The target is the TnpV protein from Eubacteriales: MELKDTIDLMTSEDYKDRFKAEYYQTKIRYDKLHKMLVKNEAGVLDFTPTVPISKLMEQKRYMGEYLRMLEIRAAIENIDL

Our starting binder is an antibody Fv: VH: EVQLVESGGGLIQPGGSLRLSCVVSGFTLRNYNMSWIRQAPGKGLEWVSVIGRRGRTHYADSVKGRFTISRDSSQNTLYLQMNSLRAEDTAVYYCARVQNALDAWGQGTLVTVSS VL: DIQMTQSPSPLSASVGDRVTITCQASQDIGFFLNWYQQKPGKAPKLLIHDTSSLQAGVPSRFSGSGSGTDFTFTISSLQPEDIATYYCQQDFGVYYTFGGGTKVEIK

Here is the predicted structure of the unmutated complex.
Amino acid sequence: MELKDTIDLMTSEDYKDRFKAEYYQTKIRYDKLHKMLVKNEAGVLDFTPTVPISKLMEQKRYMGEYLRMLEIRAAIENIDL
Amino acid sequence: EVQLVESGGGLIQPGGSLRLSCVVSGFTLRNYNMSWIRQAPGKGLEWVSVIGRRGRTHYADSVKGRFTISRDSSQNTLYLQMNSLRAEDTAVYYCARVQNALDAWGQGTLVTVSS
Amino acid sequence: DIQMTQSPSPLSASVGDRVTITCQASQDIGFFLNWYQQKPGKAPKLLIHDTSSLQAGVPSRFSGSGSGTDFTFTISSLQPEDIATYYCQQDFGVYYTFGGGTKVEIK
């Protein structure tokens, strides 16, 4: 799923669809950040980040914590992710 | 126009050595990660090695300690030094550019390891 | 190592048929899966990167979908020039792992 695939969910009248949109948009960005950080540590990233790596690692940690909380909320509210 | 041209393949006995070359044009080699991929006759694709644009190298377990990837950026040439060759190393060897994915490939050079 | 299991192999279909190839990863790889086409005697060609993003110049009859461990490659209407072997490849880690390939033939 790409970000463009979440547009209909994001604008849905159903709050469960809007919840899914928030989750998928965050997860897509998180997975891209994760891959970038892994490639950088392995020395095979194909560009040079302008933001310090330590800050990007902090961002990834916060996004991961947020995703975990969304997964917990989805389980409580019976939202199928 | 992006082009990659492999050379240096041939017939060699087990235990021998070969060095493959990949001359690139249409881009600056040192700005990209570069990879070798091989394909045994009638078989699928197998990744062999990568060199990052800053020089870090990685190898498939099947070739670690025997193969060395390197480059000469002044000549826009990627190399694969293959030592202690075995029959299972028989394959067409492709060089490829990494830009998100393996987006440009050479036509390959055949290495045959046989008694 | 991330194992990639590709099916079917081989596959025969008629011109105009919808062709579907599946690829399964041994662990969650997000969307980091690419598809390559290899015609007989030729080098592989990248068709699709990141699950569903078509490379420039790739016909719209080719598409990809999936996430996590299960991925699908589709040719909506098979053409004679689509005779080739198709490979999936994971790009989640440092190492690349290819599927075993699916040879597509016209019957």
């Amino acid at each position: 799923m790409e970000l463009k695939d979440t547009i209909d969910l994001m604008t849905s009248e159903d709050y469960k669809d809007r919840f899914k949109a928030e989750y998928y948009q965050t997860k897509i960005r998180y997975d891209k950040l994760h891959k970038m950080l892994v490639k950088n540590e392995a020395g095979v990233l194909d560009f040079t980040p302008t933001v310090p790596i330590s800050k990007l690692m902090e961002q990834k940690r916060y996004m991961g914590e947020y995703l975990r909380m969304l997964e917990i909320r989805a389980a409580i509210e019976n939202i199928d992710l | 126009e992006v082009q990659l041209v492999e050379s240096g393949g041939g017939l060699i006995q087990p235990g021998g050595s070969l060095r493959l070359s990949c001359v690139v044009s249409g881009f600056t080699l040192r700005n990209y990660n570069m990879s070798w991929i091989r394909q045994a006759p009638g078989k699928g694709l197998e990744w062999v090695s990568v060199i990052g644009r800053r020089g870090r190298t990685h190898y498939a377990d099947s070739v670690k300690g025997r193969f060395t990837i390197s480059r000469d950026s002044s000549q826009n040439t990627l190399y694969l030094q293959m030592n202690s060759l075995r029959a299972e190393d028989t394959a067409v060897y492709y060089c490829a550019r990494v830009q998100n994915a393996l987006d440009a490939w050479g036509q390959g050079t055949l290495v045959t390891v046989s008694s | 190592d991330i194992q990639m299991t590709q099916s079917p192999s081989p596959l025969s279909a008629s011109v105009g048929d919808r062709v579907t190839i599946t690829c399964q990863a041994s662990q969650d790889i997000g969307f980091f899966l690419n598809w390559y086409q290899q015609k007989p005697g030729k080098a592989p060609k990248l068709l699709i990167h990141d699950t569903s993003s078509l490379q420039a110049g790739v016909p719209s009859r080719f598409s990809g979908s999936g996430s996590g461990t299960d991925f699908t490659f589709t040719i909506s209407s098979l053409q004679p020039e689509d005779i080739a072997t198709y490979y999936c490849q994971q790009d989640f880690g440092v190492y690349y792992t290819f599927g075993g390939g699916t040879k597509v033939e016209i019957k």

The site combines a lysine-rich helical stretch, from Ile28 to Ala42, with the following loop, Gly43 to Thr48, and the target's N-terminus. Broadly, the light chain faces the helical part and the heavy chain faces the loop. Antibody residues carry H: or L:, target residues have no prefix, and numbering is sequential along each chain.

All structures here are modelled, so every binding effect is a prediction, not a measurement. Each step edits the template, our best design so far.

We begin with H:p.Gly52Ser and L:p.Val94Tyr, which are predicted to render the binder less potent than the template. H:Gly52, in CDR-H2, skims Gly43 and Val44, while L:Val94, in CDR-L3, rests against Ala42. Both replacements are larger and could crowd this turn, but the variant has no reliable pose to check. We keep the template.

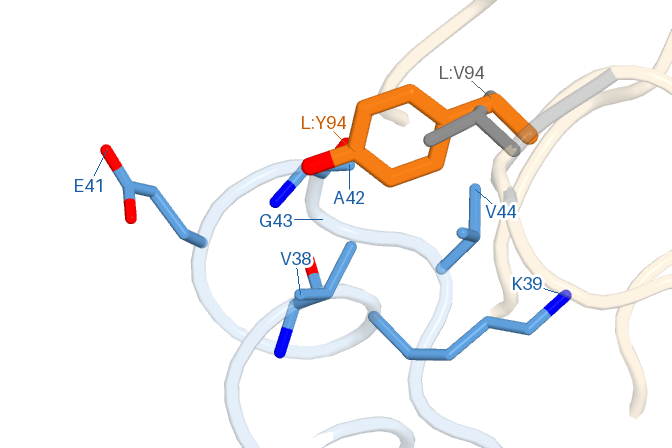
L:p.Val94Tyr overlaid on the template's pose near Ala42 and Val44, with the old side chain gray, the new one orange and target residues blue. Dashes in these pictures mark polar contacts in a single prediction; the text follows the consensus of the predictions, so the two can differ.

In step two, the L:p.Ser53Lys variant is predicted to bind more avidly than the template. This CDR-L2 position gives up a hydrogen bond to Glu2 and puts a positive charge near Lys32. Those contacts don't explain the gain, though longer-range attraction to Glu2 might contribute. This becomes the template.

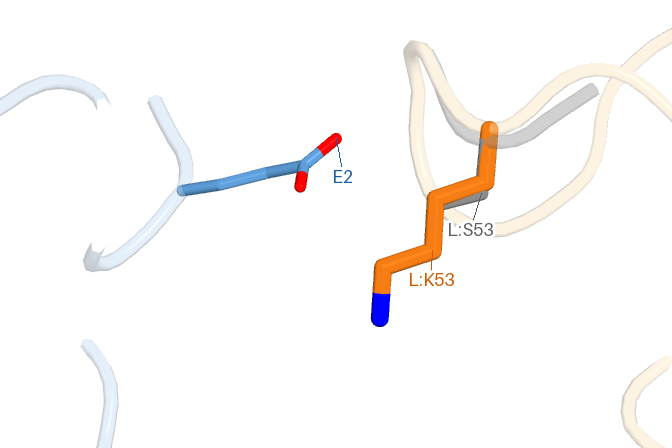
L:p.Ser53Lys beside Glu2.

Next, H:p.Asn33Lys, H:p.Arg53Lys and L:p.Phe92Ile give a seemingly weaker binder in the model. In the template, H:Asn33 hydrogen-bonds to the Val44 backbone, H:Arg53 to Thr48 and the backbone of Asp46 and Phe47, and L:Phe92 leans on His34. Lysine may struggle to reproduce the bonding of an amide or a guanidinium group, but no dependable pose emerges. We discard all three.

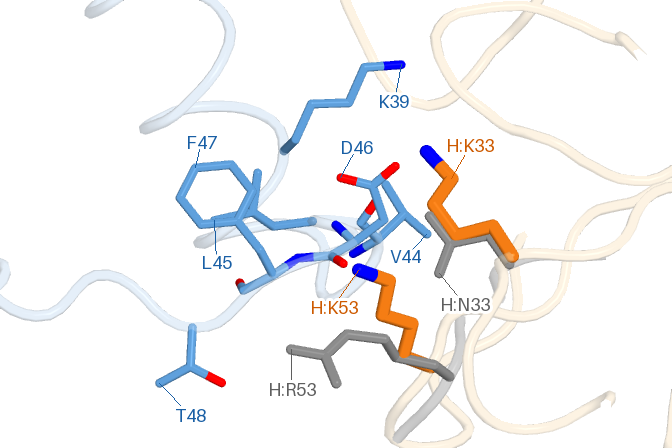
H:p.Arg53Lys and H:p.Asn33Lys overlaid on the template's pose along the loop from Val44 to Thr48.

For L:p.Gly30His with L:p.Phe92Ser, the computed verdict is destabilizing for binding. The histidine, in CDR-L1, meets Asp31 more fully than glycine does, but the serine leaves His34 and only brushes Lys35. Elsewhere, H:His58 loses its packing against Ala42, and L:Asp28 moves away from Lys27 and Asp31. Removing the aromatic ring is a plausible cost, and the template stands.

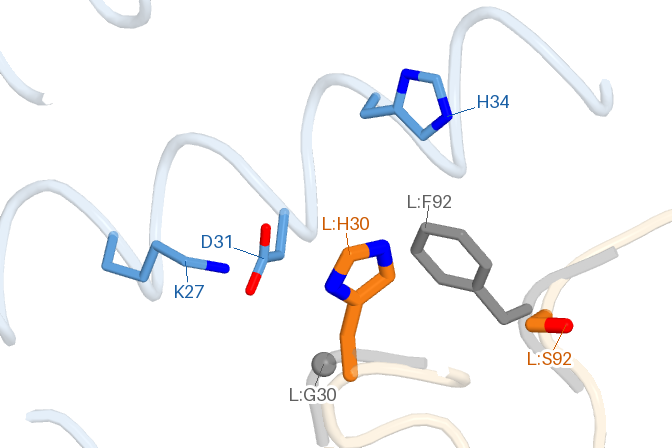
L:p.Phe92Ser and L:p.Gly30His with Lys27, Asp31 and His34.

Introducing L:p.Gly30Ala, L:p.Asp50Glu and L:p.Gly93Ala raises the predicted affinity. L:Ala30 settles against Asp31, as does its neighbour L:Phe31, and L:Ala93 preserves the backbone hydrogen bond to Lys39. Where L:Asp50 only grazes Lys35, the longer glutamate reaches Lys32 and forms a salt bridge. That is an appealing explanation, though the edits share the credit. The H:His58 and L:Asp28 losses recur here, so they alone probably don't explain the previous step. We carry all three edits forward.

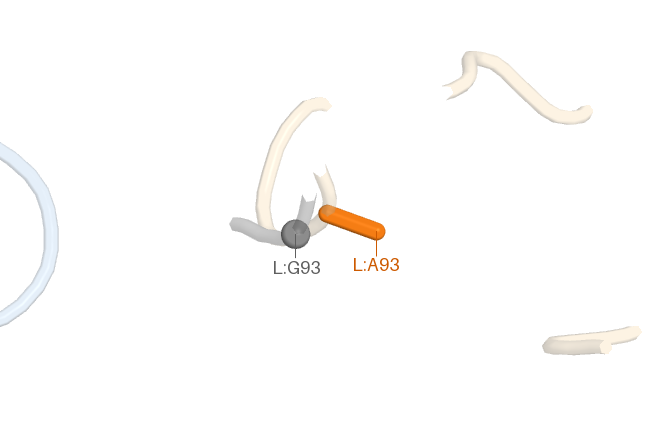
L:p.Gly93Ala, with no target residue near enough to be drawn.

Now the binder carries H:p.Val98Pro, L:p.Leu33Val and L:p.Phe92Tyr, and it outperforms the template in predicted binding. In this template L:Phe92 merely skirts Lys35 and Lys39; tyrosine restores the contact with His34, whose ring suits an aromatic partner. H:Val50 also comes to rest on Val44. Proline, like valine, stays at the fringe of Asp46, and light-chain position 33 has no lasting target contact, so any benefit there is presumably indirect. This is our new template.

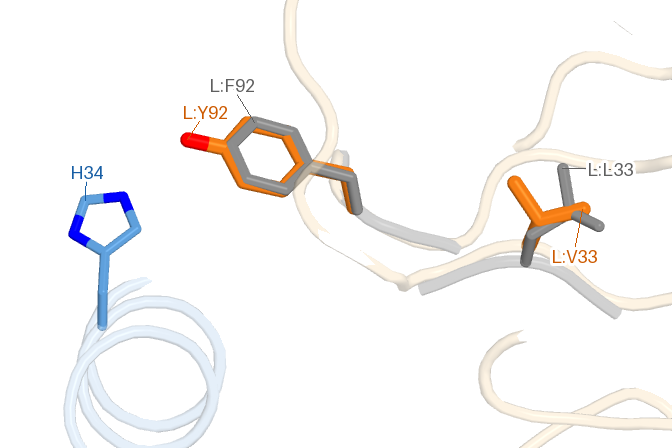
L:p.Phe92Tyr and L:p.Leu33Val, shown with His34.

In step seven, H:p.Asn100Glu and L:p.Tyr95Lys are expected to make the binder more potent than the template. The CDR-H3 position loses its backbone hydrogen bond to Asp46, and neither tyrosine nor lysine at light-chain position 95 steadily touches the target. L:Asp91 trades its salt bridge with Lys39 for a backbone hydrogen bond, and L:Val94 leaves Ala42. The contacts offer no clear reason for the gain. Both edits go forward.

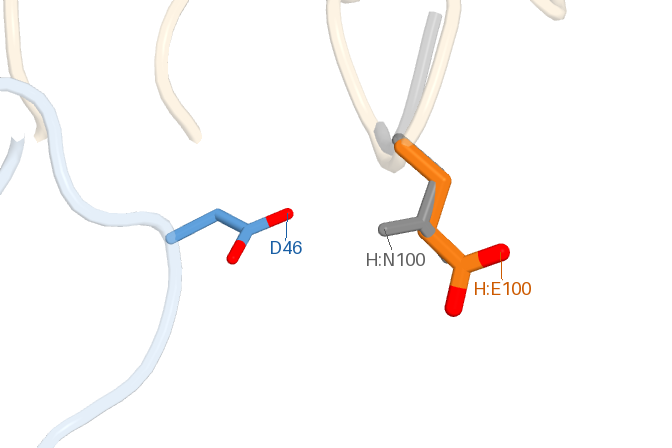
H:p.Asn100Glu beside Asp46.

The variant with L:p.Glu50Thr, L:p.Asp91Asn and L:p.Tyr92Phe is predicted to bind far less avidly than the template. It removes the carboxylates that pair L:Glu50 with Lys32 and L:Asp91 with Lys35, along with the hydroxyl of the ring facing His34. Neutralizing the partners of these lysines is the natural suspect, although the pose is too uncertain to confirm it. We keep the template.

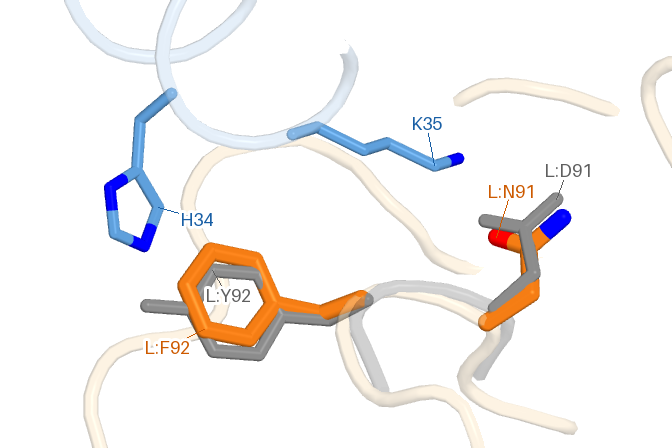
L:p.Asp91Asn and L:p.Tyr92Phe with His34 and Lys35.

With H:p.Gly52Trp and L:p.Phe31Gln, the modelled binder looks much weaker. Tryptophan puts a bulky ring where glycine skims Gly43 and Val44, and glutamine replaces a hydrophobic ring lying against Ile28 and Lys32. Crowding, lost hydrophobic contact or both could be responsible; the model cannot place this variant with confidence. Neither edit stays.

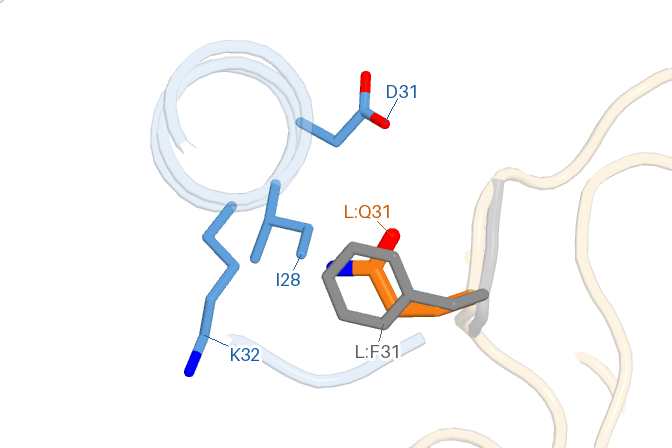
L:p.Phe31Gln overlaid on the template's pose near Ile28, Asp31 and Lys32.

Step ten combines H:p.Arg56Tyr, L:p.Asp91Pro and L:p.Tyr92Glu, and the predicted verdict is strongly destabilizing. H:Arg56 normally lies across Ala42 and Gly43, hydrogen-bonding to the Ala42 backbone. Proline removes the charge facing Lys35 and may bend CDR-L3, whose backbone bonds to Lys35 and Lys39, while glutamate takes away the ring on His34. Without a credible pose we cannot apportion the loss. The template is unchanged.

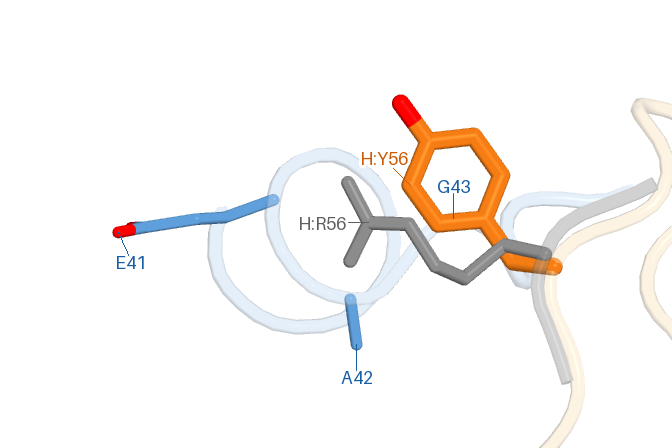
H:p.Arg56Tyr near Glu41, Ala42 and Gly43.

Introducing L:p.Phe32Met and L:p.Glu50Pro sharply lowers the expected affinity. L:Phe32 spreads across Asp31, Lys32 and Lys35, a surface that flexible methionine may cover less well, and proline cannot make the salt bridge to Lys32. Both edits thus affect the same patch of helix, but the new pose is unresolved. We set them aside.

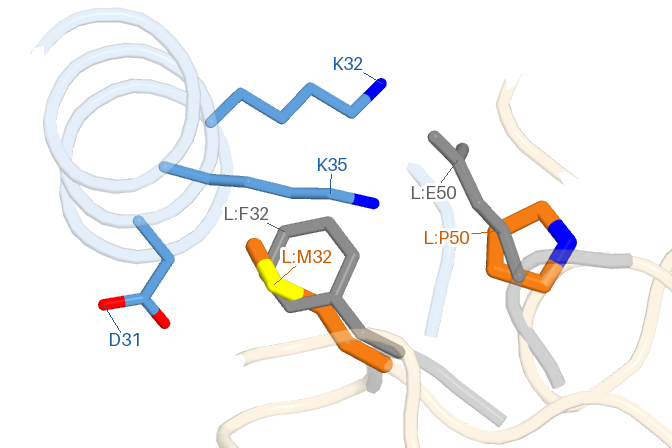
L:p.Phe32Met and L:p.Glu50Pro with Asp31, Lys32 and Lys35.

Here is the binder carrying H:p.Asn33Phe and L:p.Lys53Phe, which falls far short of the template in predicted binding. H:Phe33 touches Val44 and Asp46 but cannot make asparagine's hydrogen bond to the Val44 backbone, and H:Arg56 loses its bond to Ala42. L:Phe53 lies against Glu2, as the template's lysine now does, but without a complementary charge. Packing apparently doesn't replace these polar interactions, even with the repulsion from Lys32 gone. The template stands.

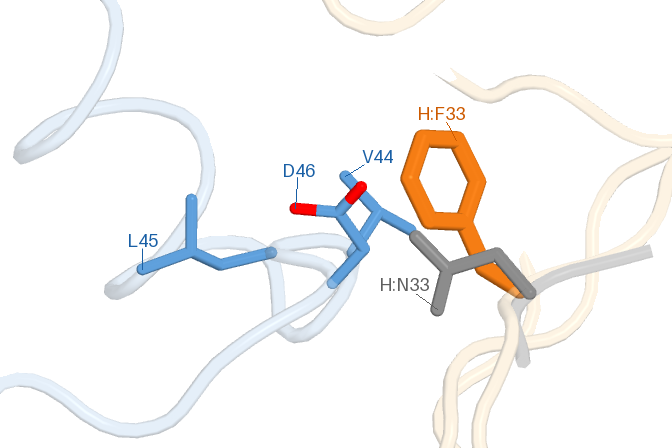
H:p.Asn33Phe beside Val44, Leu45 and Asp46.

Next, H:p.Gly52Thr, H:p.Glu100Thr and L:p.Tyr92Leu are predicted to render the binder far less potent. H:Glu100 has only marginal contact with Asp46, but the other edits revisit familiar ground: a side chain added beside Gly43 and Val44, and an aromatic ring removed from His34. Either could matter, and no trustworthy pose separates them. We keep none.

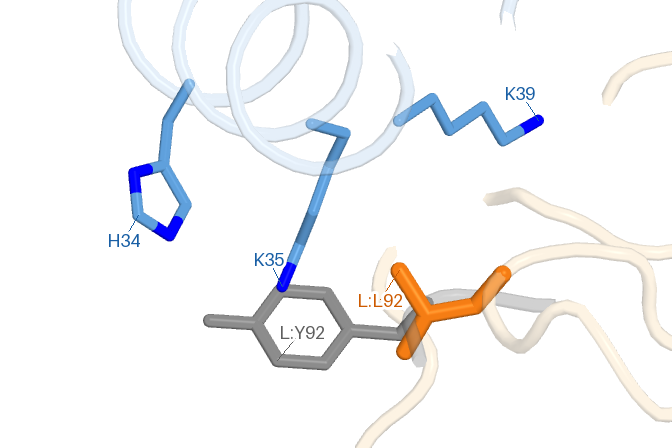
L:p.Tyr92Leu with His34, Lys35 and Lys39.

The variant with H:p.His58Tyr, L:p.Phe31Tyr and L:p.Phe32Ile is expected to bind much less avidly than the template. H:His58 rests on Ala42 and hydrogen-bonds to its backbone, a geometry the longer tyrosine may not match. On the helix, L:Tyr31 adds a hydroxyl to the ring that meets Ile28, and branched L:Ile32 replaces the flat face against Asp31, Lys32 and Lys35. The pose is again uncertain, and the template remains.

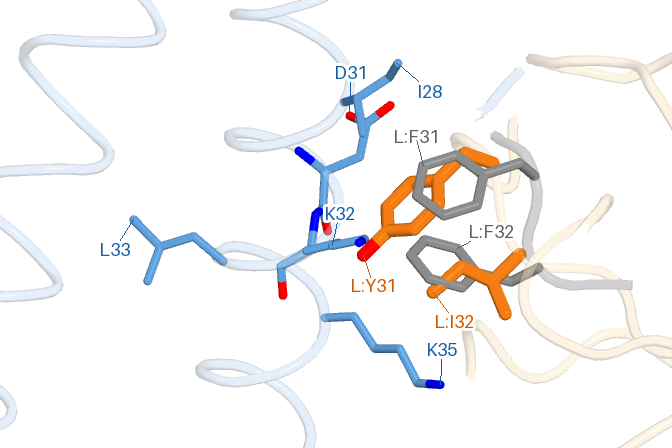
L:p.Phe31Tyr and L:p.Phe32Ile near Ile28, Asp31, Lys32 and Lys35.

Restoring the starting residues with L:p.Glu50Asp and L:p.Lys53Ser gives a seemingly weaker binder in the model. Serine regains its hydrogen bond to Glu2, but the shorter aspartate loses the bridge to Lys32, only grazing Glu2 and Lys35. H:Arg56 also loses its bond to Ala42. This fits steps two and five, and suggests that reach matters as well as charge. We keep the template.

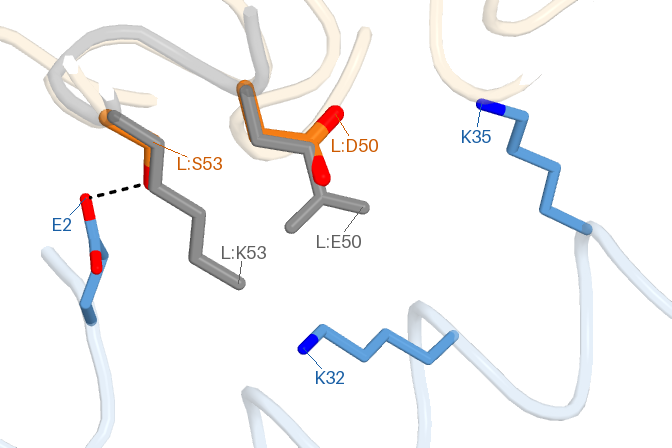
L:p.Lys53Ser and L:p.Glu50Asp with Glu2, Lys32 and Lys35.

The best design overall is the one from step seven, which has a confidently modelled interface and is predicted to bind far better than the start: VH: EVQLVESGGGLIQPGGSLRLSCVVSGFTLRNYNMSWIRQAPGKGLEWVSVIGRRGRTHYADSVKGRFTISRDSSQNTLYLQMNSLRAEDTAVYYCARPQEALDAWGQGTLVTVSS VL: DIQMTQSPSPLSASVGDRVTITCQASQDIAFFVNWYQQKPGKAPKLLIHETSKLQAGVPSRFSGSGSGTDFTFTISSLQPEDIATYYCQQDYAVKYTFGGGTKVEIK

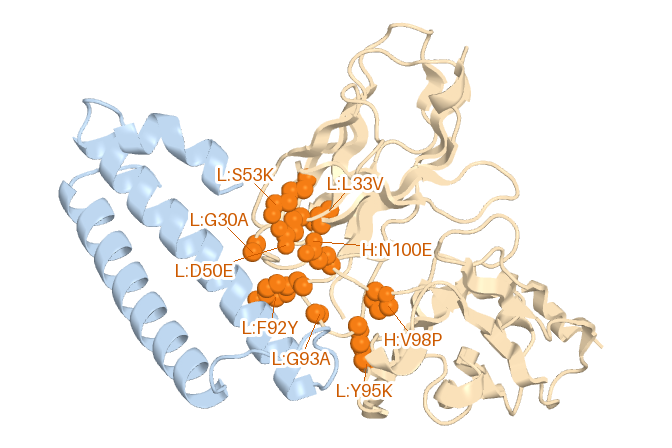
The whole final complex, with the target pale blue, the binder pale orange and side chains that differ from the start as orange spheres.

So what does this target want? Most edits came in groups, so the single-position lessons are inferences. Along the helix, the predictions favor aromatic rings and well-placed acids: L:Phe31 and L:Phe32 over Ile28 to Lys35, L:Tyr92 against His34, L:Glu50 reaching Lys32 and L:Asp91 pairing with Lys35. Small L:Ala30 and L:Ala93 fit alongside. Near Glu2, they favor lysine over serine at light-chain position 53, the only edit tested alone.

Along the loop, they favor hydrogen-bond donors: H:Asn33, H:Arg53, H:Arg56 and H:His58 address the exposed backbone from Ala42 to Phe47, while H:Arg53 and H:Arg54 engage Thr48. H:Val50 and L:Val94 give Val44 compact hydrophobic partners.

The predictions argue against enlarging H:Gly52, neutralizing the acids that face the lysines, replacing the light-chain rings with non-aromatic side chains, or trading the loop's hydrogen bonds for bulk.